Student: The target is an MPN domain-containing protein from Sphingomonadaceae: MADVETLRVIHIDAAGGVIAVEDYPGNASAVALPLRRVIGDALRLDTRGLILSHNHPGGDPQPSAADRAATSLLARVAAALGIRVHDHLIRGGGRCVSFRQLGLL

The starting binder is an antibody Fv: VH: EVQLQESGAELMKPGASVKISCKATGYSITDGKMEWIKQRPGHSLEWIGEINAKLGTIYYNEKVKGKVTFTADASSNTAYMQLSSLTSEDSAVYYCARNPLGDDYWGQGTTLTVSS VL: DIELTQSPATLSVTPGDSVSLSCRASQSVYMLLHWYQQKSHESPRLLIKYASTLESGIPSRFSGSGSGTDFTLSINSVETEDFGVYFCQQDILFYDTFGGGTKLDIK

Backbone model:
């Protein structure tokens, strides 16, 4: 198997507990967040919070412009539905970067 | 009822290759991921990697990249881990395991001894 | 990579004592921290998932707390069947790590 980008979405309920962890496949290039699928799953699960994570097979954990745009859009849509996006973490080259720590959330 | 049954103990010489199997019953290995964990005697657990047959993804611990290959066979509902170029540092118990959000299941462990 | 540091390495207690075991992460893992018990010659057994959720079939004397970087497994009134090694594990970033373990011994 080749290294590919995979998105992990952690769903948190109103009581602060983890209710689901869903992995969404991508490809080895820039990955658009599957907004419809993530939001659809969140509504089905009655999700109140989300933590996102994905990997960069190329080894650079810095968010791409596409990562930033997709995360911003998801956060805005989620907020309108009463769902908080707590963070988006990126792993690359054995390193991890946090959107929240970068001020992007 | 979910059960993970691993292949039996192996005694191998340095430089050889071995293939350890993990047969699942009670669920389909194509429904999620299978993890592999190593434990040397007296040491902690070490994550080797995972194969997610549902998503078609494989991740290896960087420390074992090039030594380990995961495969899965849906028709026999069996996951495999192949170790190549064996050394004494590969002597350990190897577990297959399923992710913890669902029910947690571990194989019984496969003891690999690599001896000159 | 995320390192998990468990302390103490060994804890000797008498049945009936209550104990707390520590796990520290080198960076935040939020609540994605799990606790396992391993008895001699057995596979690990999940006790606590997601920092504080007790796995089905695990006695209520076990509990977990913490988030971010500092986590605690508590055993209220240790029983003789509880002796063994306890491991914490994180799985936030498609790369799991385990702590070094805490051995719970009879005094």
């Amino acid at each position: 198997m080749a290294d590919v980008e995979t998105l992990r979405v952690i769903h948190i309920d109103a009581a602060g507990g983890v209710i689901a962890v869903e992995d969404y496949p991508g490809n080895a290039s820039a990955v658009a967040l599957p907004l419809r699928r993530v939001i659809g799953d969140a509504l089905r699960l009655d999700t109140r919070g989300l933590i996102l994570s994905h990997n960069h097979p190329g080894g650079d954990p810095q968010p791409s412009a596409a990562d930033r745009a997709a995360t911003s859009l998801l956060a805005r849509v989620a907020a309108a539905l009463g769902i908080r996006v707590h963070d988006h973490l990126i792993r690359g080259g054995g390193r991890c970067v946090s959107f929240r720590q970068l001020g992007l959330l | 009822e979910v059960q993970l049954q691993e292949s039996g103990a192996e005694l191998m010489k340095p430089g050889a290759s071995v293939k350890i199997s993990c047969k699942a019953t009670g669920y389909s290995i194509t429904d999620g991921k299978m993890e592999w964990i190593k434990q040397r005697p007296g040491h902690s657990l070490e994550w080797i990697g995972e194969i997610n047959a549902k998503l078609g993804t494989i991740y290896y611990n960087e420390k074992v990249k090039g030594k380990v290959t995961f495969t899965a066979d849906a028709s026999s509902n069996t996951a495999y881990m192949q170790l190549s170029s064996l050394t004494s540092e590969d002597s350990a118990v190897y577990y297959c395991a399923r992710n913890p959000l669902g029910d947690d299941y571990w194989g019984q462990g496969t003891t690999l001894t690599v001896s000159s | 990579d995320i390192e998990l540091t468990q302390s103490p390495a060994t804890l000797s207690v008498t049945p009936g004592d209550s104990v707390s075991l520590s796990c520290r992460a080198s960076q935040s893992v939020y609540m994605l921290l799990h606790w396992y018990q391993q008895k001699s010659h057995e596979s690990p057994r999940l006790l606590i998932k997601y920092a504080s959720t007790l796995e089905s079939g695990i006695p209520s004397r076990f509990s977990g707390s913490g988030s971010g970087t500092d986590f605690t497994l508590s055993i209220n009134s240790v029983e003789t069947e509880d002796f063994g090694v306890y491991f914490c594990q994180q799985d936030i970033l498609f790369y799991d790590t385990f702590g070094g373990g805490t051995k719970l011994d009879i005094k």

Numbering runs sequentially along each chain. Where does the antibody sit?

Tutor: Mostly across the target's strands. The light chain covers hydrophobic target residues I10, I12, V18, I51 and L89, with charged R8, D87 and R91 nearby. The heavy chain reaches target T6, V21, D23, P25 and N55. All structures and binding effects here are computed, and none is measured. Each trial is compared with the parent, the best design so far.

Student: The first trial is light-chain Q27E + Y30M, in CDR-L1. What happens?

Tutor: Q27 rests on target C96, while Y30 packs against target I51, D87 and L89 and hydrogen-bonds to D87. Predicted binding is much weaker. No reliable pose emerges, and neither mutation can be blamed alone.

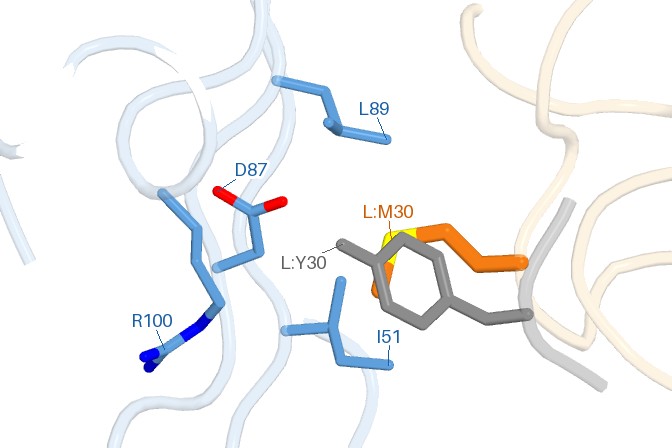
Light-chain Y30M near target I51, D87 and L89, with the old side chain gray, the new one orange and target residues blue. Each close-up shows one of several predicted models, with close polar atoms joined by dashes; the description keeps to bonds found in a majority of the models.

Student: What about heavy-chain T57D + light-chain F94T?

Tutor: T57, in CDR-H2, only grazes target M1, V4 and T6. F94, in CDR-L3, lies against target T6, R8 and D23. The pair is predicted to impair binding. Losing the aromatic ring may matter, but the pose is too uncertain to tell.

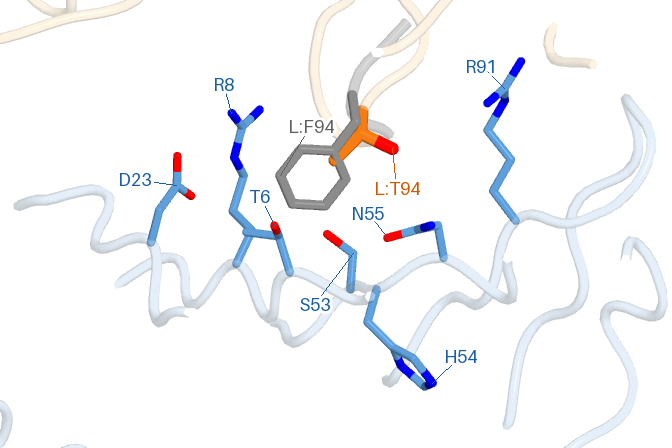
Light-chain F94T near target T6, R8 and D23.

Student: And light-chain T53K?

Tutor: This CDR-L2 threonine has no steady target contact. The modelled interface improves. Lysine hydrogen-bonds to the backbone of target V18, probably because its long side chain spans a gap that threonine cannot. T53K enters the parent.

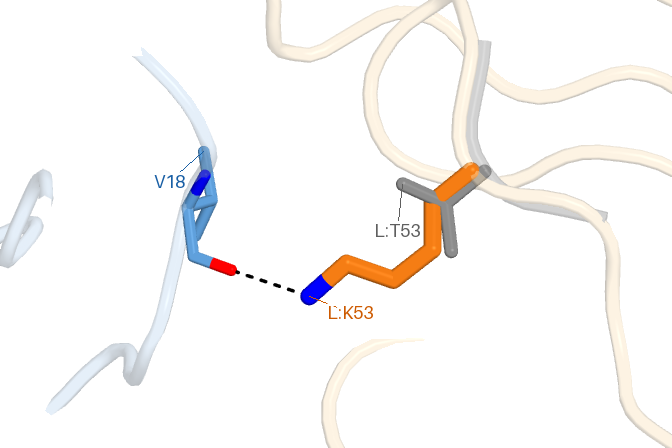
Light-chain T53K beside target V18.

Student: What does light-chain Y30K do?

Tutor: It replaces the tyrosine that covers target I51 and L89 and hydrogen-bonds to D87. The result is a poorer predicted binder. Lysine touches the same residues and forms a salt bridge with D87, but light-chain Q27 and F94 lose contacts. A flexible, charged chain apparently suits this partly hydrophobic patch less than a ring does.

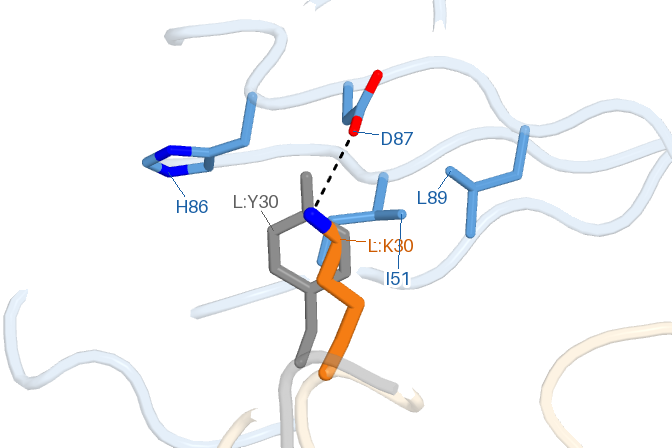
Light-chain Y30K near target I51, D87 and L89.

Student: How does heavy-chain L101F + G102Y fare?

Tutor: In CDR-H3, L101 touches target V21 and G102 has no lasting contact. Predicted binding is stronger, so both are kept. F101 packs against target R8 as well as V21, while Y102 makes no steady contact. The broader ring at 101 is a plausible cause, though its effect is not isolated.

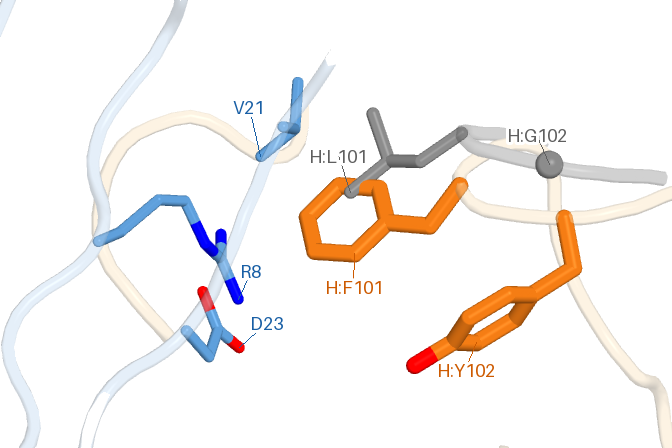
Heavy-chain L101F + G102Y near target R8, V21 and D23.

Student: Next comes light-chain Y30L + L93I.

Tutor: Y30 holds the patch around target D87, and L93, in CDR-L3, packs against target L89, R91 and C96. The modelled interface deteriorates sharply, leaving no dependable pose. Leucine cannot supply tyrosine's hydrogen bond, but the branched isoleucine could also contribute.

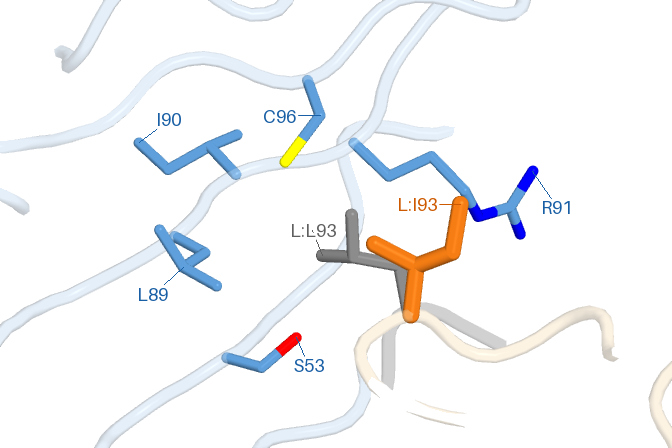
Light-chain L93I near target L89, R91 and C96.

Student: And light-chain L93S + Y95S?

Tutor: Both original side chains lean on target R91, with L93 also reaching L89 and C96. Predicted binding is about the same, and the parent stays. S93 barely reaches the target, while S95 hydrogen-bonds to R91. Elsewhere, heavy-chain E50 gains a salt bridge with target R8 and light-chain D91 loses its backbone bond to it. Gains and losses may cancel.

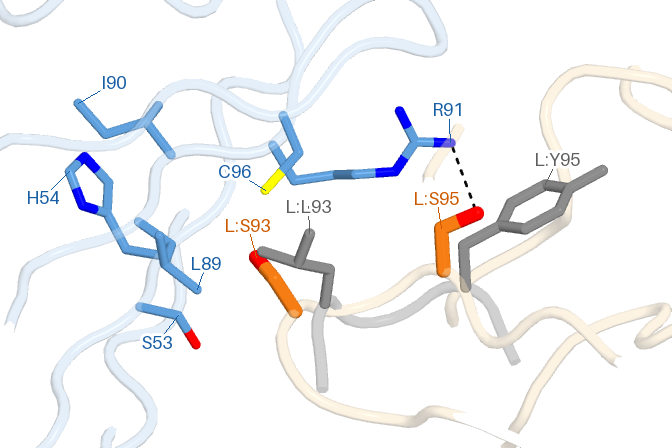
Light-chain L93S + Y95S near target L89, R91 and C96.

Student: What about heavy-chain K33Y + light-chain F94Q?

Tutor: K33, in CDR-H1, sits near the like charge of target R8, and F94 now packs against target T6, R8 and H54. This is a far poorer predicted binder, with no trustworthy pose. Any relief from charge repulsion seems outweighed, perhaps by added bulk at 33 or the missing ring at 94.

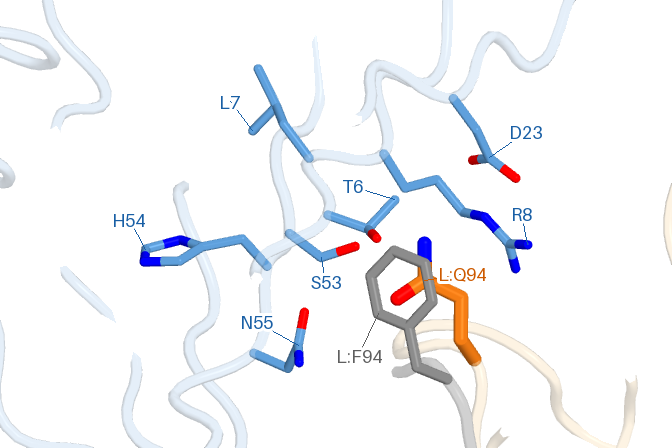
Light-chain F94Q near target T6, R8 and H54.

Student: What follows from heavy-chain P100D?

Tutor: This CDR-H3 proline makes no steady target contact. Replacing it is predicted to improve binding, and P100D is carried forward. Aspartate makes none either, but neighbouring F101 gains packing on target V18 and I19. Removing proline's backbone constraint may let the loop settle differently.

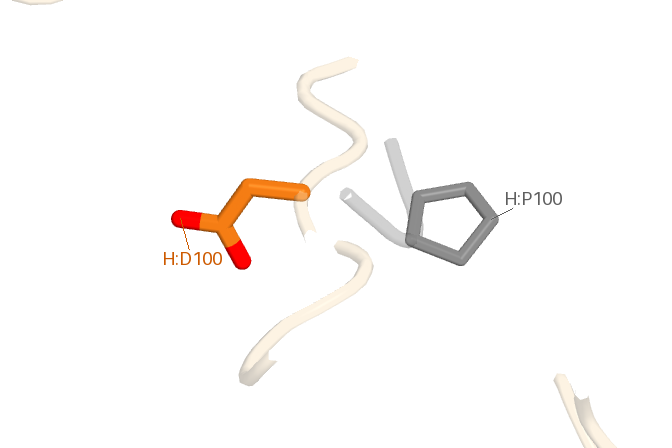
Heavy-chain P100D, with no target residue close enough to be drawn.

Student: And light-chain Y30G + Y50L?

Tutor: Y30 contacts target I51 and D87, while Y50, in CDR-L2, covers target V18 and V21. Predicted binding is far weaker. The pose shifts, G30 scarcely touches the target, and L50 meets V18 and I51. Heavy-chain E62 and light-chain D1 lose salt bridges with target R91. The two rings may together help position the antibody.

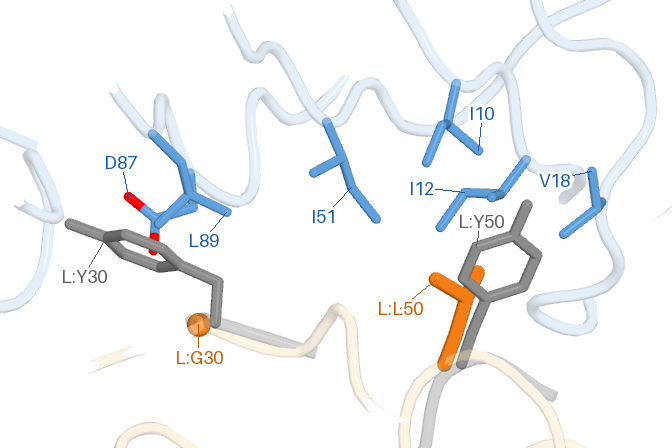
Light-chain Y30G + Y50L near target V18, I51 and D87, with the old binder laid onto the new pose.

Student: What about light-chain Y30S alone?

Tutor: The parent's tyrosine packs on target I51 and bonds to D87 through its hydroxyl. The modelled interface deteriorates. Serine only brushes I51 and L89, and the D87 bond disappears despite new contacts elsewhere. Its hydroxyl probably sits on too short a side chain.

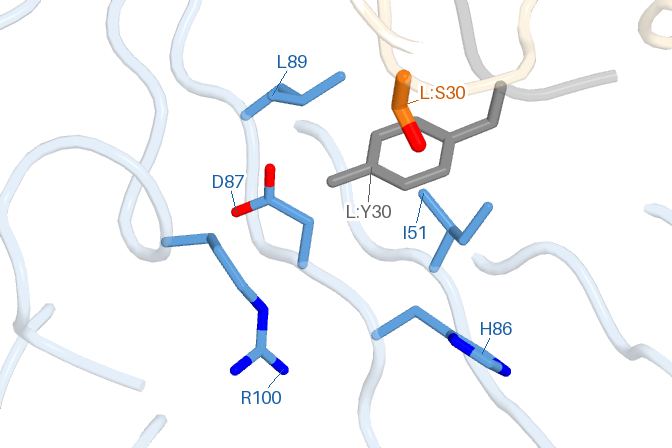
Light-chain Y30S near target I51, D87 and L89.

Student: How does light-chain D91S + I92M turn out?

Tutor: In CDR-L3, D91 has a backbone hydrogen bond with target R8. I92 has one with target S53 and packs on L89. The pair is predicted to impair binding severely. M92 keeps the L89 contact, but both bonds vanish and S91 hardly meets R8. The loop may need the acid, the branched side chain or both to sit properly.

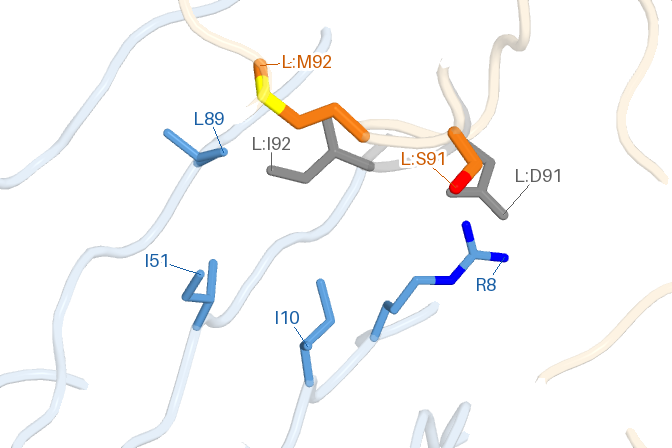
Light-chain D91S + I92M near target R8, I51 and L89.

Student: And heavy-chain K33W + light-chain K53V?

Tutor: K33 lies close to target R8, and K53 bonds to the backbone of target V18. Predicted binding is much weaker, and no pose can be trusted. Valine's side chain cannot make that bond, and tryptophan may crowd the interface, but their shares are unknown.

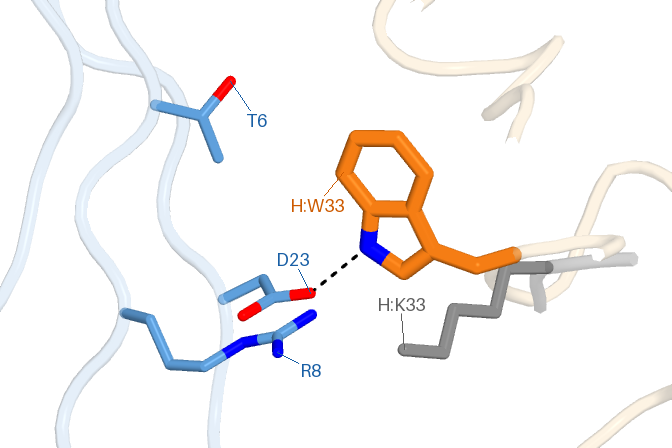
Heavy-chain K33W near target T6, R8 and D23.

Student: What does light-chain L32F do?

Tutor: L32, in CDR-L1, sits against target I10. The mutant is a much poorer predicted binder. Phenylalanine touches both I10 and V18, yet contacts elsewhere disappear, including the salt bridge from heavy-chain E62 to target R91. The ring may be too large here, disturbing the surrounding fit.

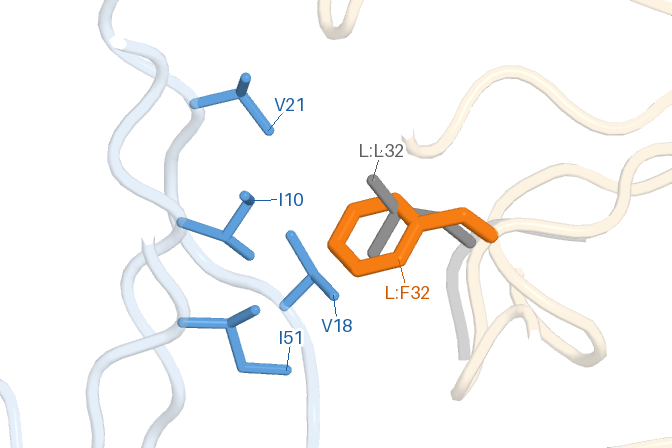
Light-chain L32F near target I10 and V18.

Student: And light-chain L93N?

Tutor: The leucine packs against target L89, R91 and C96. Predicted binding is essentially unchanged, so the parent stands. Asparagine keeps only the R91 contact, suggesting that leucine's hydrophobic packing here is dispensable.

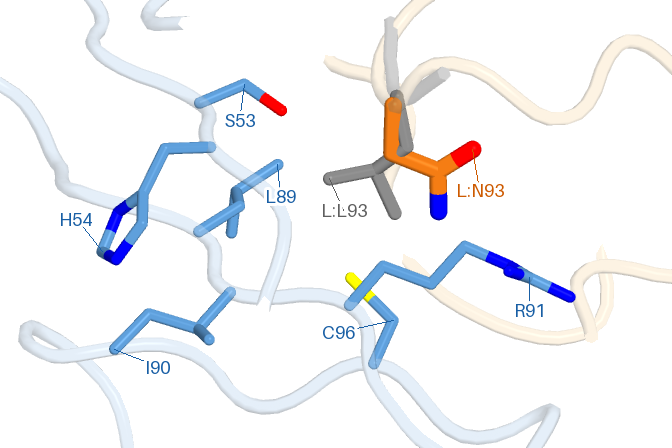
Light-chain L93N near target L89, R91 and C96.

Student: What about light-chain L93Q + Y95R?

Tutor: L93 has those same contacts, and Y95 rests on target R91. The modelled interface improves, and both mutations join the parent. Q93 hydrogen-bonds to target S53 and N55 and to the backbone of T6 and H54, with its own backbone bonding to R8. R95 has no steady contact. Glutamine's amide may reach partners that serine and asparagine cannot, though R95 could help reshape the loop.

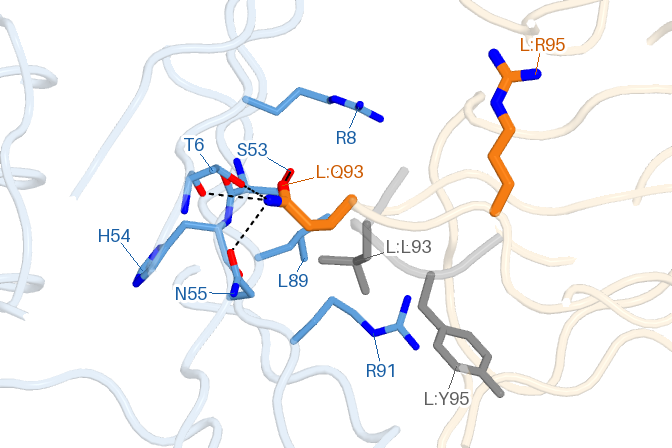
Light-chain L93Q + Y95R near target T6, R8, S53, H54 and N55.

Student: What happens with light-chain I92D?

Tutor: In this parent, I92 packs against target L89, R91 and C96 and has a backbone hydrogen bond with R91. The mutation is predicted to impair binding greatly. Aspartate gains a salt bridge with R91 but leaves L89 and C96, and light-chain I2 and Q27 also lose C96. The charge pair seems a poor trade for hydrophobic packing.

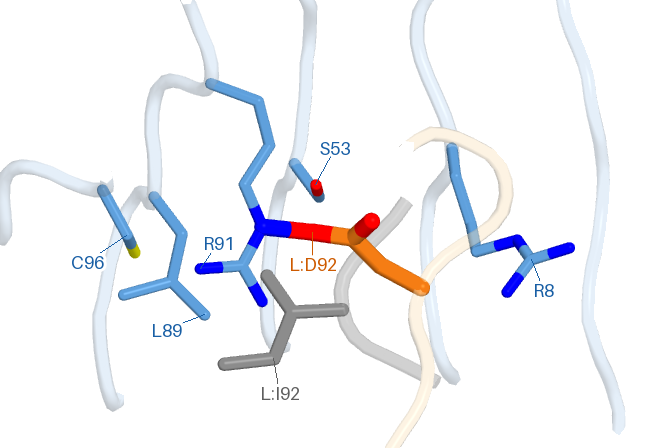
Light-chain I92D near target L89, R91 and C96.

Student: And light-chain I92L + D96N?

Tutor: I92 holds that same patch, and D96, in CDR-L3, forms a salt bridge with target R91. Predicted binding is far weaker. L92 keeps target L89 but loses R91 and C96, its backbone bonding to S53 instead. Neutral N96 barely meets R91, and light-chain Q93 loses its bond to target R8. Altered shape, lost charge or both could be responsible.

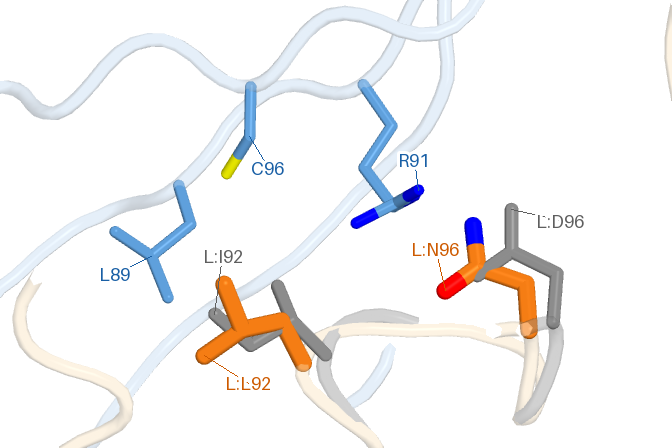
Light-chain I92L + D96N near target L89, R91 and C96.

Student: Which design is best overall?

Tutor: The one carrying heavy-chain P100D + L101F + G102Y and light-chain T53K + L93Q + Y95R: VH: EVQLQESGAELMKPGASVKISCKATGYSITDGKMEWIKQRPGHSLEWIGEINAKLGTIYYNEKVKGKVTFTADASSNTAYMQLSSLTSEDSAVYYCARNDFYDDYWGQGTTLTVSS VL: DIELTQSPATLSVTPGDSVSLSCRASQSVYMLLHWYQQKSHESPRLLIKYASKLESGIPSRFSGSGSGTDFTLSINSVETEDFGVYFCQQDIQFRDTFGGGTKLDIK

Its predicted binding is far stronger than the starting antibody's, and its interface is modelled with confidence.

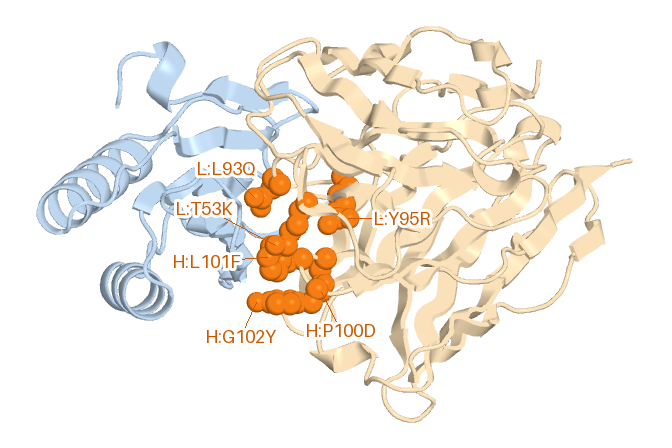
The final complex, with the target pale blue, the binder pale orange and side chains that differ from the start as orange spheres.

Student: So what does this target want from a binder?

Tutor: The predictions favor well-fitted hydrophobic side chains alongside polar groups with enough reach. In the light chain, that means tyrosine at 30 for target I51, D87 and L89, leucine at 32 for target I10, and isoleucine at 92 for target L89, R91 and C96. Light-chain K53 also helps, although its bond to target V18 is not among the final contacts.

With less certainty, since these residues change only in pairs, they favor light-chain Q93 bonding around target S53 to N55, and light-chain D91 and D96 facing target R8 and R91. The same goes for aromatic rings at light-chain 50 and 94, and for heavy-chain F101 over target V18 to V21. Aspartate is preferred to proline at heavy-chain 100, probably for an indirect reason.

They argue against extra bulk at light-chain 32 and, tentatively, heavy-chain 33. They also disfavor trading packing for a salt bridge at light-chain 30 or 92, where the new charge pair forms but predicted binding is weaker.